The target is a gamma-butyrobetaine hydroxylase-like N-terminal domain-containing protein from Planctomycetia.

Target sequence: MDAPKSIEASRDDRELRITWNDGHQSAYGFKYLREQCQCAQCVDEITGELLLDPDSVPTDIQINDAKLVGNYALKIIWSNGHDTGLYTWIRLRELCHSSTGQQPPTGTDD

Starting antibody Fv, numbered sequentially along each chain: VH: QVQLQQSGAELVKPGASVKISCKASGYTFDFFLLNWVKQRPGKGLEWIGQILPGSGYTNYNGKFKGKATLTADKSSSTAYMQFSSLTSEDSAVYFCARFPLPGVPSRSYWGQGTTLTVSS VL: DIQMTQTTSSLSASLGDRVSISCRASQDIEKYLNWYQQKPDGTVKLLIHYASKLYSGVPSRFSGSGFGTDYSLTITNLEQEDIATYFCQQAILFPLTFGAGTKLEIK

A model of the two together, with the target as the first chain:
Amino acid sequence: MDAPKSIEASRDDRELRITWNDGHQSAYGFKYLREQCQCAQCVDEITGELLLDPDSVPTDIQINDAKLVGNYALKIIWSNGHDTGLYTWIRLRELCHSSTGQQPPTGTDD
Amino acid sequence: QVQLQQSGAELVKPGASVKISCKASGYTFDFFLLNWVKQRPGKGLEWIGQILPGSGYTNYNGKFKGKATLTADKSSSTAYMQFSSLTSEDSAVYFCARFPLPGVPSRSYWGQGTTLTVSS
Amino acid sequence: DIQMTQTTSSLSASLGDRVSISCRASQDIEKYLNWYQQKPDGTVKLLIHYASKLYSGVPSRFSGSGFGTDYSLTITNLEQEDIATYFCQQAILFPLTFGAGTKLEIK
């Protein structure tokens, strides 16, 4: 899977926004995205079962830094110090399969 | 105990097709990328491609597009690699393997290898 | 595609020796480099990932170093079981690519 057309992080809306090469657009709330981390601290590498306690993730978590890794992934450094997470384009597209109706996490009414 | 058990050696003629299997046990097959690697004597290792069994998503080395087809059967936890239009250049040992993503703690497992001989 | 070059195809050394195996990438791979050991029976195991991180269960006499394009695997206090071929592999860009290997023999 090719890299997306654009990636934007909104601190105010607490969401990562991606435009894909096929024109699809997706948005991921920061807390949601942090909870979906598949690193060895967050999921069992044998079973895939969740090791991360979702209640340990702050509702106001932010992305401190994000870096492209090669041609296939985004590495995210979170404001709570978690920095072992890689999100492949395959994974991000899987997460957005049902995201076409996803609202920004800020709850804006207009 | 994680195990990747591959099918046995194959002796085939040029122009034929062959399907090599890799049965996974001891881990959740659907959740982790499975890679295929070619090794010819004295030629080192070549990455063929990978499959994510849960979704069926595949990614191929361009050298092997149209030559190799990767599939997975979730119900039997078995991955397959099928070759078409075999030539003597396809004679090699083929491995299935789980590679970690770099920079993330991860486990690595290799099958025992499957020898493919293409001979007239 | 990123070419991985191991210029030394074979090494001969004595028990107890220290050896280093070099691996060079055709472009910066940002330490996304793995080292594998293939025993004479064909068995392959990961030794090192991310250039220098020792894989679980691997003896501490194995170590990795490097950055940018230049990497090395160092084995100290060589033992008989270290007879193998050692491959480097970059994992920053698809297609993933391997070095041609360095065969280690104990004389």

Every structure here, and every gain or loss in binding, is computed rather than measured.

## Mutant 1

Heavy-chain Phe32 packs against target Glu45 and Ile46, and the Ser106 backbone hydrogen-bonds to Glu45. Is heavy-chain F32Q+S106A predicted to make the antibody stick better?

Result: No, predicted binding is worse, and the starting design remains the baseline. No reliable pose emerges. Losing the aromatic ring may matter, but the substitutions cannot be separated.

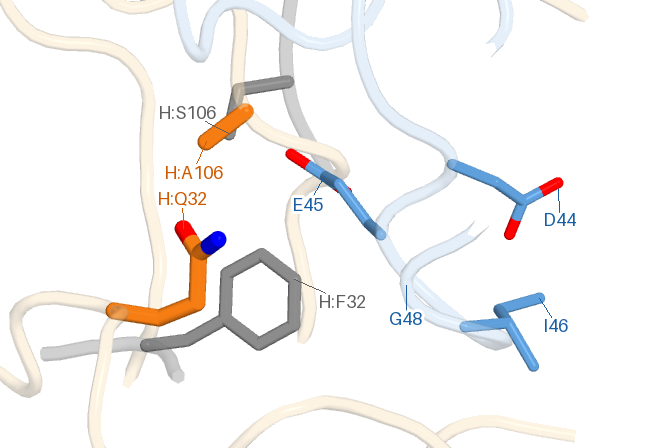
Heavy-chain F32Q+S106A near target Glu45 and Ile46, with old side chains gray, new ones orange and target residues blue. In every panel, a dashed line is a polar contact in that particular model; the text counts only contacts that most of the models share.

## Mutant 2

Light-chain Phe94, in CDR-L3, rests on target Tyr72 and hydrogen-bonds through its backbone to Asn71. Would F94M be expected to raise or lower binding?

Result: It is predicted to raise it, so this becomes the baseline. Methionine keeps both contacts, and the heavy-chain Ser55 backbone gains a hydrogen bond to target Glu94. A flexible hydrophobic side chain may let the antibody settle more comfortably.

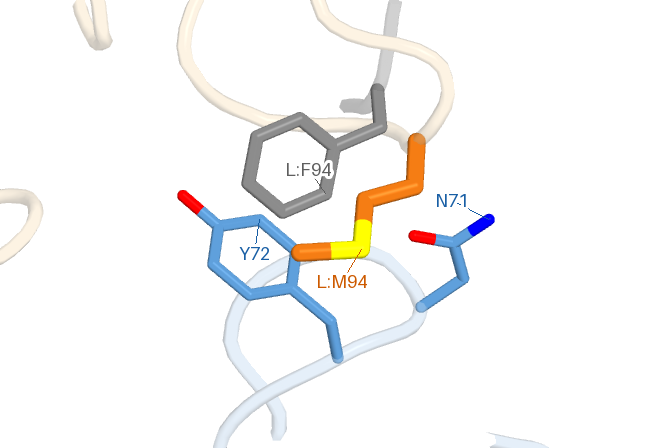
Light-chain F94M beside target Asn71 and Tyr72.

## Mutant 3

Heavy-chain Phe31 grazes target Gln38, while Tyr57 in CDR-H2 lies against the helix residues Ile90, Arg93 and Glu94. What is predicted for heavy-chain F31T+Y57R?

Result: Improvement, and both substitutions are kept. The pose shifts, and the Thr31 backbone hydrogen-bonds to target Gln38. Arg57 packs on Ile90 and Arg93 and forms a salt bridge with Asp2, which may offset the nearby like charge of Arg93.

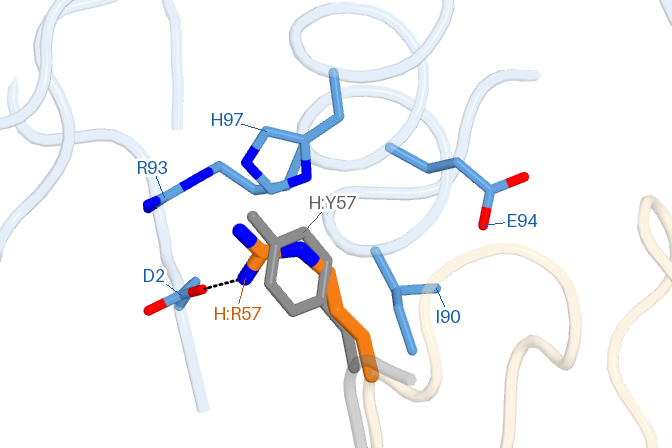
Heavy-chain Y57R among target Asp2, Ile90, Arg93 and Glu94.

## Mutant 4

Heavy-chain Thr28, in CDR-H1, only brushes target Gly48, and Phe99 and Ser108 make no lasting contact. What happens with heavy-chain T28Y+F99L+S108D?

Result: Predicted binding increases, and all three join the baseline. Tyr28 covers target Gly48 and Glu49 and makes a backbone-to-backbone hydrogen bond with Thr47, although several contacts with Gln38 go. Better coverage of this loop plausibly helps, but Leu99 and Asp108, still without steady contacts, could contribute indirectly.

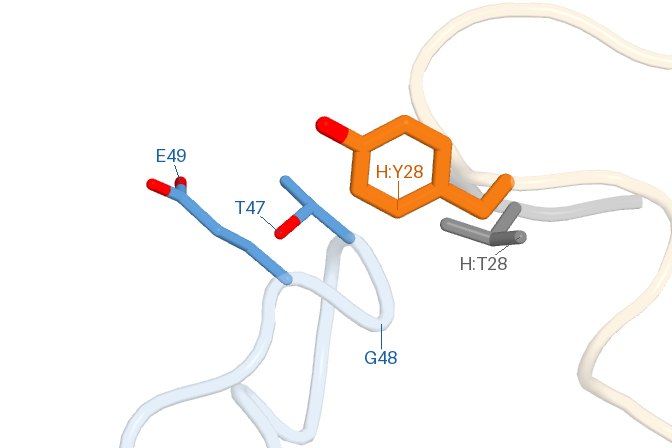
Heavy-chain T28Y beside target Thr47, Gly48 and Glu49.

## Mutant 5

Heavy-chain Leu52 sits against target Ile90 and Glu94. Is L52F predicted to strengthen binding?

Result: No, modelled binding is worse. Phenylalanine touches the same residues, and heavy-chain Thr31 regains its bond to target Gln38, so the contacts do not explain the decline.

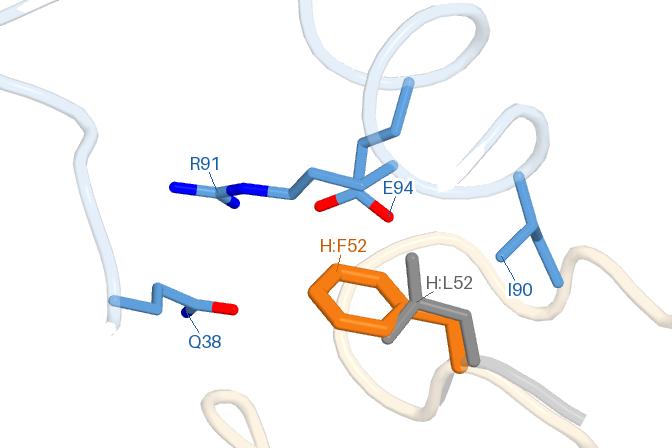
Heavy-chain L52F near target Ile90, Arg91 and Glu94.

## Mutant 6

Heavy-chain Arg57 pairs with target Asp2 and packs on Ile90 and Arg93. Would R57K be expected to raise or lower binding?

Result: It is predicted to lower it sharply. Lysine still touches Ile90 and sits near the positive Arg93, but loses the salt bridge and the Arg93 packing. Arginine's longer reach and broad guanidinium group seem to matter more than charge alone.

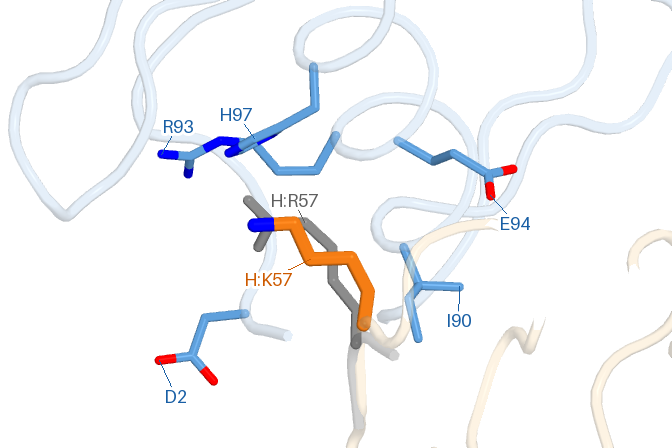
Heavy-chain R57K near target Asp2, Ile90 and Arg93.

## Mutant 7

Heavy-chain Gly26 grazes target Thr47, Tyr27 packs on it, and Leu52 meets Ile90 and Glu94. What is the consequence of heavy-chain G26T+Y27V+L52I?

Result: A steep predicted decline. Ile52 adds contact with target Arg91, but Thr26 and Val27 only skim the Thr47 loop, and heavy-chain Tyr28 loses its backbone bond and Glu49 contact. A loosened CDR-H1 may outweigh gains elsewhere.

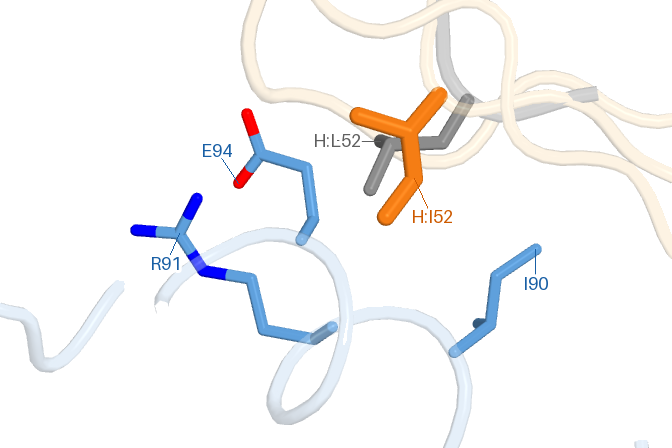
Heavy-chain L52I beside target Ile90, Arg91 and Glu94.

## Mutant 8

Light-chain Met94 now packs on target Met1 and Tyr72, with its backbone bonded to Asn71. What happens with M94D?

Result: Predicted binding decreases greatly, and no dependable pose is found. A short, charged side chain probably suits this hydrophobic patch much less than methionine or phenylalanine does.

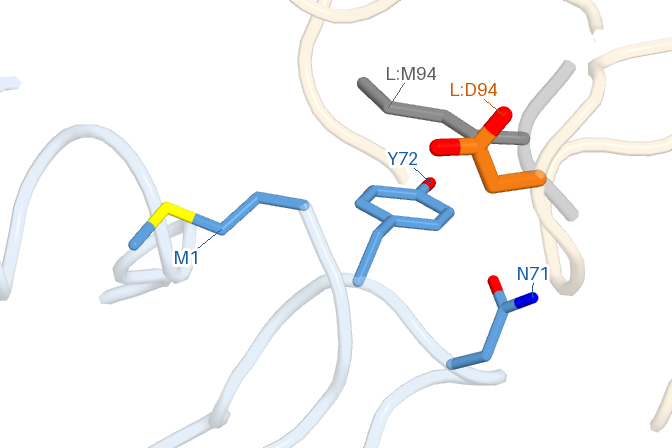
Light-chain M94D near target Met1, Asn71 and Tyr72.

## Mutant 9

Heavy-chain Pro105, in CDR-H3, lightly touches target Ala40 and Glu45. Is P105S expected to help the antibody bind?

Result: Yes, predicted binding improves, giving a new baseline. Serine itself only grazes Glu45. However, heavy-chain Phe32 and Arg107 gain packing on target Glu45, and Leu101 takes over from Pro102 against target Tyr72. Removing the rigid proline may let the loop reseat.

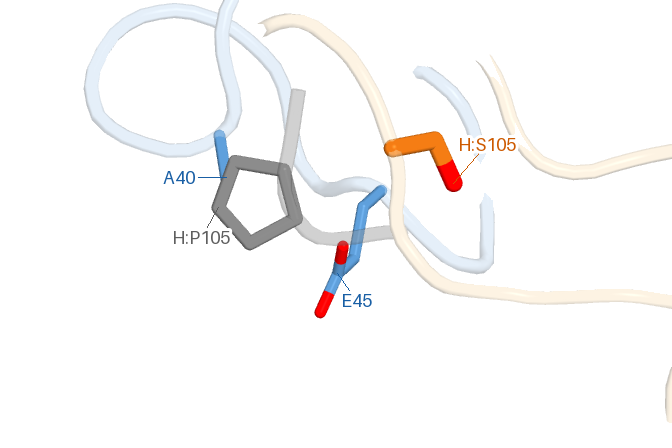
Heavy-chain P105S near target Ala40 and Glu45.

## Mutant 10

Heavy-chain Tyr28 bonds to target Thr47 and covers Gly48 and Glu49, while Gly54 brushes Glu94 and Tyr109 brushes Ile46. Is heavy-chain Y28T+G54V+Y109E predicted to raise or lower binding?

Result: It is expected to lower it. Thr28 bonds to Thr47 but gives up the packing, and Glu109 makes no steady contact. Val54 meets target Glu94, but neighboring Ser55 loses a hydrogen bond to it. Any of these losses could contribute.

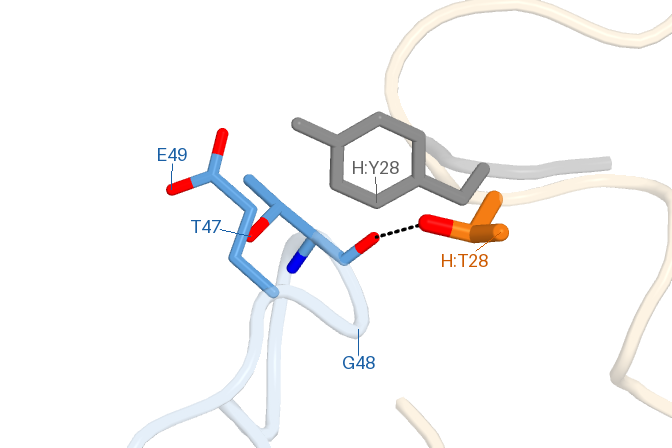
Heavy-chain Y28T beside target Thr47, Gly48 and Glu49.

## Mutant 11

Heavy-chain Leu52 rests on target Ile90, Arg91 and Glu94, Asn59 touches Met1, and Ser105 grazes Glu45. What follows from heavy-chain L52W+N59W+S105N?

Result: A large predicted decline, with no trustworthy pose. Two tryptophans may overcrowd CDR-H2, though Asn105 could share the blame.

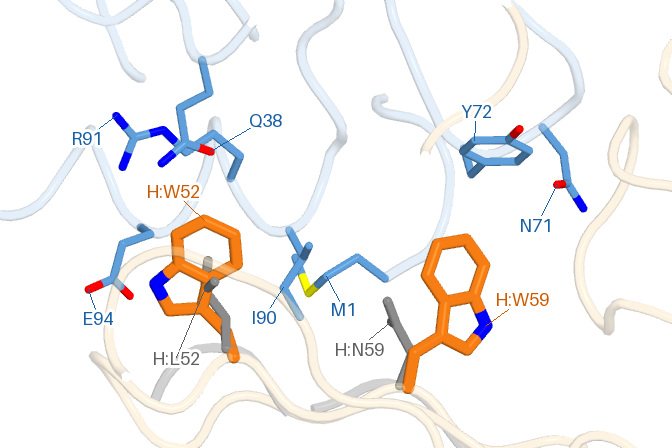
Heavy-chain L52W+N59W near target Met1, Ile90, Arg91 and Glu94.

## Mutant 12

Heavy-chain Tyr27 packs on target Thr47, Arg57 pairs with Asp2, and Leu101 lies against Tyr72 and Thr88. What happens with heavy-chain Y27F+R57I+L101R?

Result: Computed binding decreases. Phe27 keeps its contact. Ile57 packs along the target helix but cannot form a salt bridge, and Arg101 leaves Tyr72 and Thr88, merely brushing Gln38. Those two losses are the likeliest causes.

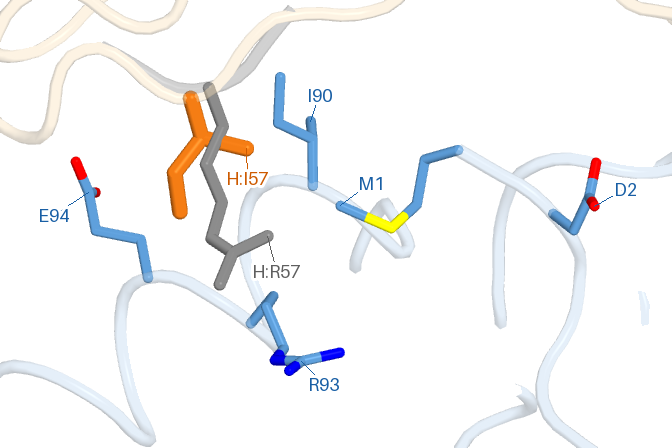
Heavy-chain R57I near target Asp2, Ile90, Arg93 and Glu94.

## Mutant 13

Heavy-chain Tyr27 rests on target Thr47, and Ser55 hydrogen-bonds to Glu94 through both backbone and side chain. Does heavy-chain Y27P+S55N improve predicted binding?

Result: No, predicted binding is much worse. The pose moves, Pro27 hardly reaches Thr47, and heavy-chain Tyr28 loses its backbone bond. Asn55 bonds to the target Ile90 backbone instead of Glu94. Two anchors appear to weaken together.

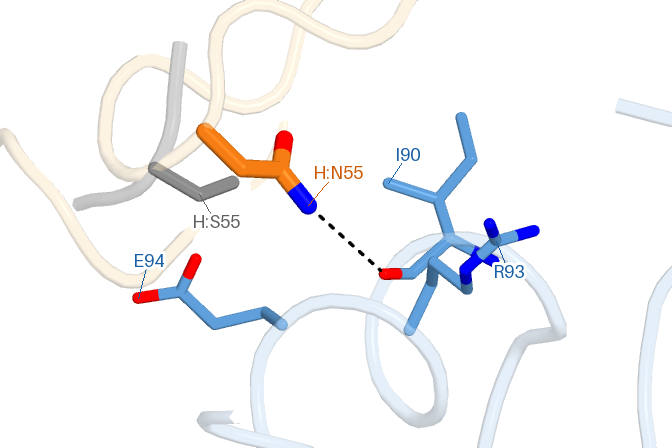
Heavy-chain S55N beside target Ile90, Arg93 and Glu94.

## Mutant 14

In CDR-H3, Leu101 packs on target Tyr72 and Thr88, Gly103 skims Cys39 and Thr84, and Val104 meets Gln38. Would heavy-chain L101F+G103K+V104G be expected to raise or lower binding?

Result: It is predicted to lower it greatly, and no convincing pose appears. Moving the glycine and changing two hydrophobic residues may reshape the loop, but no single cause stands out.

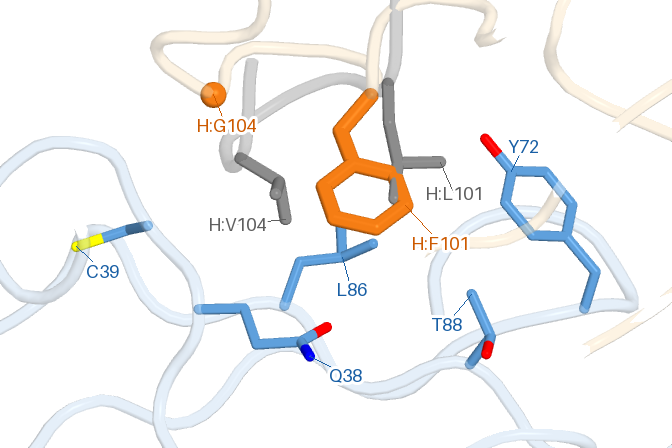
Heavy-chain L101F+V104G near target Gln38, Tyr72 and Thr88.

## Mutant 15

Heavy-chain Ser55 bonds twice to target Glu94, and light-chain Tyr32 grazes Val69. What is the consequence of heavy-chain S55P + light-chain Y32D?

Result: A severe predicted decline. Pro55 only brushes Glu94, Asp32 only brushes target Tyr72, and heavy-chain Arg57 loses its salt bridge. Proline has neither a hydroxyl nor a backbone NH to donate, which may explain part of the drop.

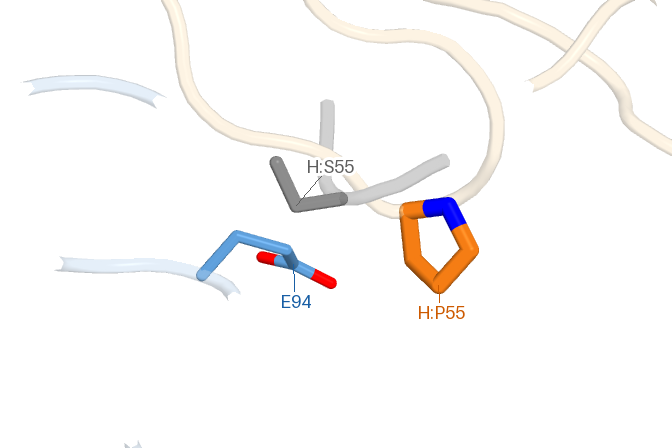
Heavy-chain S55P beside target Glu94.

## Mutant 16

Heavy-chain Tyr27 touches target Thr47, Ser55 holds Glu94, and Arg107 packs on Glu45 and Ile46 while forming a salt bridge with Glu45. What happens with heavy-chain Y27H+S55K+R107I?

Result: Predicted binding decreases steeply, and the pose is uncertain. Isoleucine cannot keep the salt bridge, and lysine may be too long to replace serine, but neither effect is isolated.

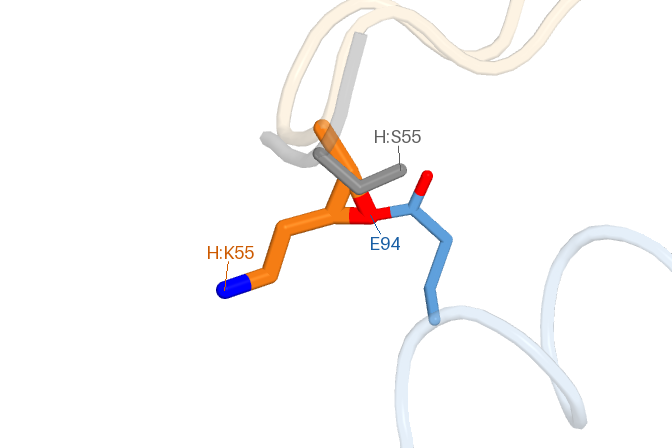
Heavy-chain S55K beside target Glu94.

## Mutant 17

Heavy-chain Phe32 packs on target Glu45, Thr47 and Gly48. Ser105 grazes Glu45, and the Ser106 backbone bonds to it. Is heavy-chain F32Y+S105T+S106T predicted to make the antibody stick better?

Result: No, modelled binding is worse. Both threonines add contact with Glu45, but Tyr32 loses Thr47 and Gly48, and heavy-chain Tyr27, Tyr28 and Arg98 each lose a contact with that loop. A tighter hold on one residue apparently cannot replace broad coverage.

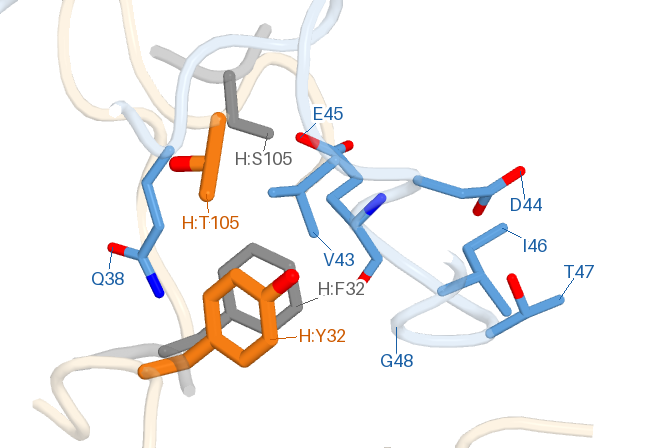
Heavy-chain F32Y+S105T along the target loop from Val43 to Gly48.

## What the target wants

The best design is mutant 9, carrying heavy-chain T28Y+F31T+Y57R+F99L+P105S+S108D and light-chain F94M. It has a confidently modelled interface and is predicted to bind far better than the start.

Final sequences: VH: QVQLQQSGAELVKPGASVKISCKASGYYFDTFLLNWVKQRPGKGLEWIGQILPGSGRTNYNGKFKGKATLTADKSSSTAYMQFSSLTSEDSAVYFCARLPLPGVSSRDYWGQGTTLTVSS VL: DIQMTQTTSSLSASLGDRVSISCRASQDIEKYLNWYQQKPDGTVKLLIHYASKLYSGVPSRFSGSGFGTDYSLTITNLEQEDIATYFCQQAILMPLTFGAGTKLEIK

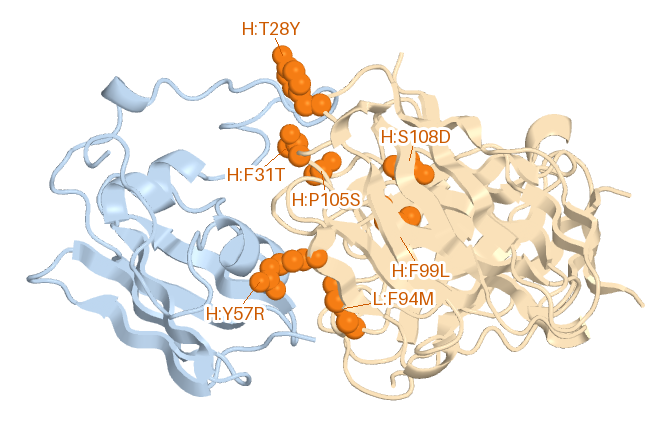
The final complex, with the target pale blue, the antibody pale orange and side chains that differ from the start as orange spheres.

Along the target's Glu45 to Glu49 loop, the predictions favor aromatic side chains at heavy-chain 27, 28 and 32, with Arg107 pairing with Glu45 and Arg98 bonding to the loop's backbone. Serine is preferred to proline at heavy-chain 105.

On the target helix from Ile90 to Glu94, they favor leucine at heavy-chain 52, a small hydrogen-bond donor at 55, and arginine at 57 reaching target Asp2. Around target Tyr72, they favor hydrophobic packing from light-chain Met94 and heavy-chain Leu101, supported by CDR-L3 backbone bonds to target Asn71 and Tyr72.

The clearest things to avoid, each predicted to hurt on its own, are aspartate at light-chain 94, lysine at heavy-chain 57 and phenylalanine at heavy-chain 52. Replacing heavy-chain Tyr27 or Ser55 also looks risky, although that evidence comes only from combined substitutions.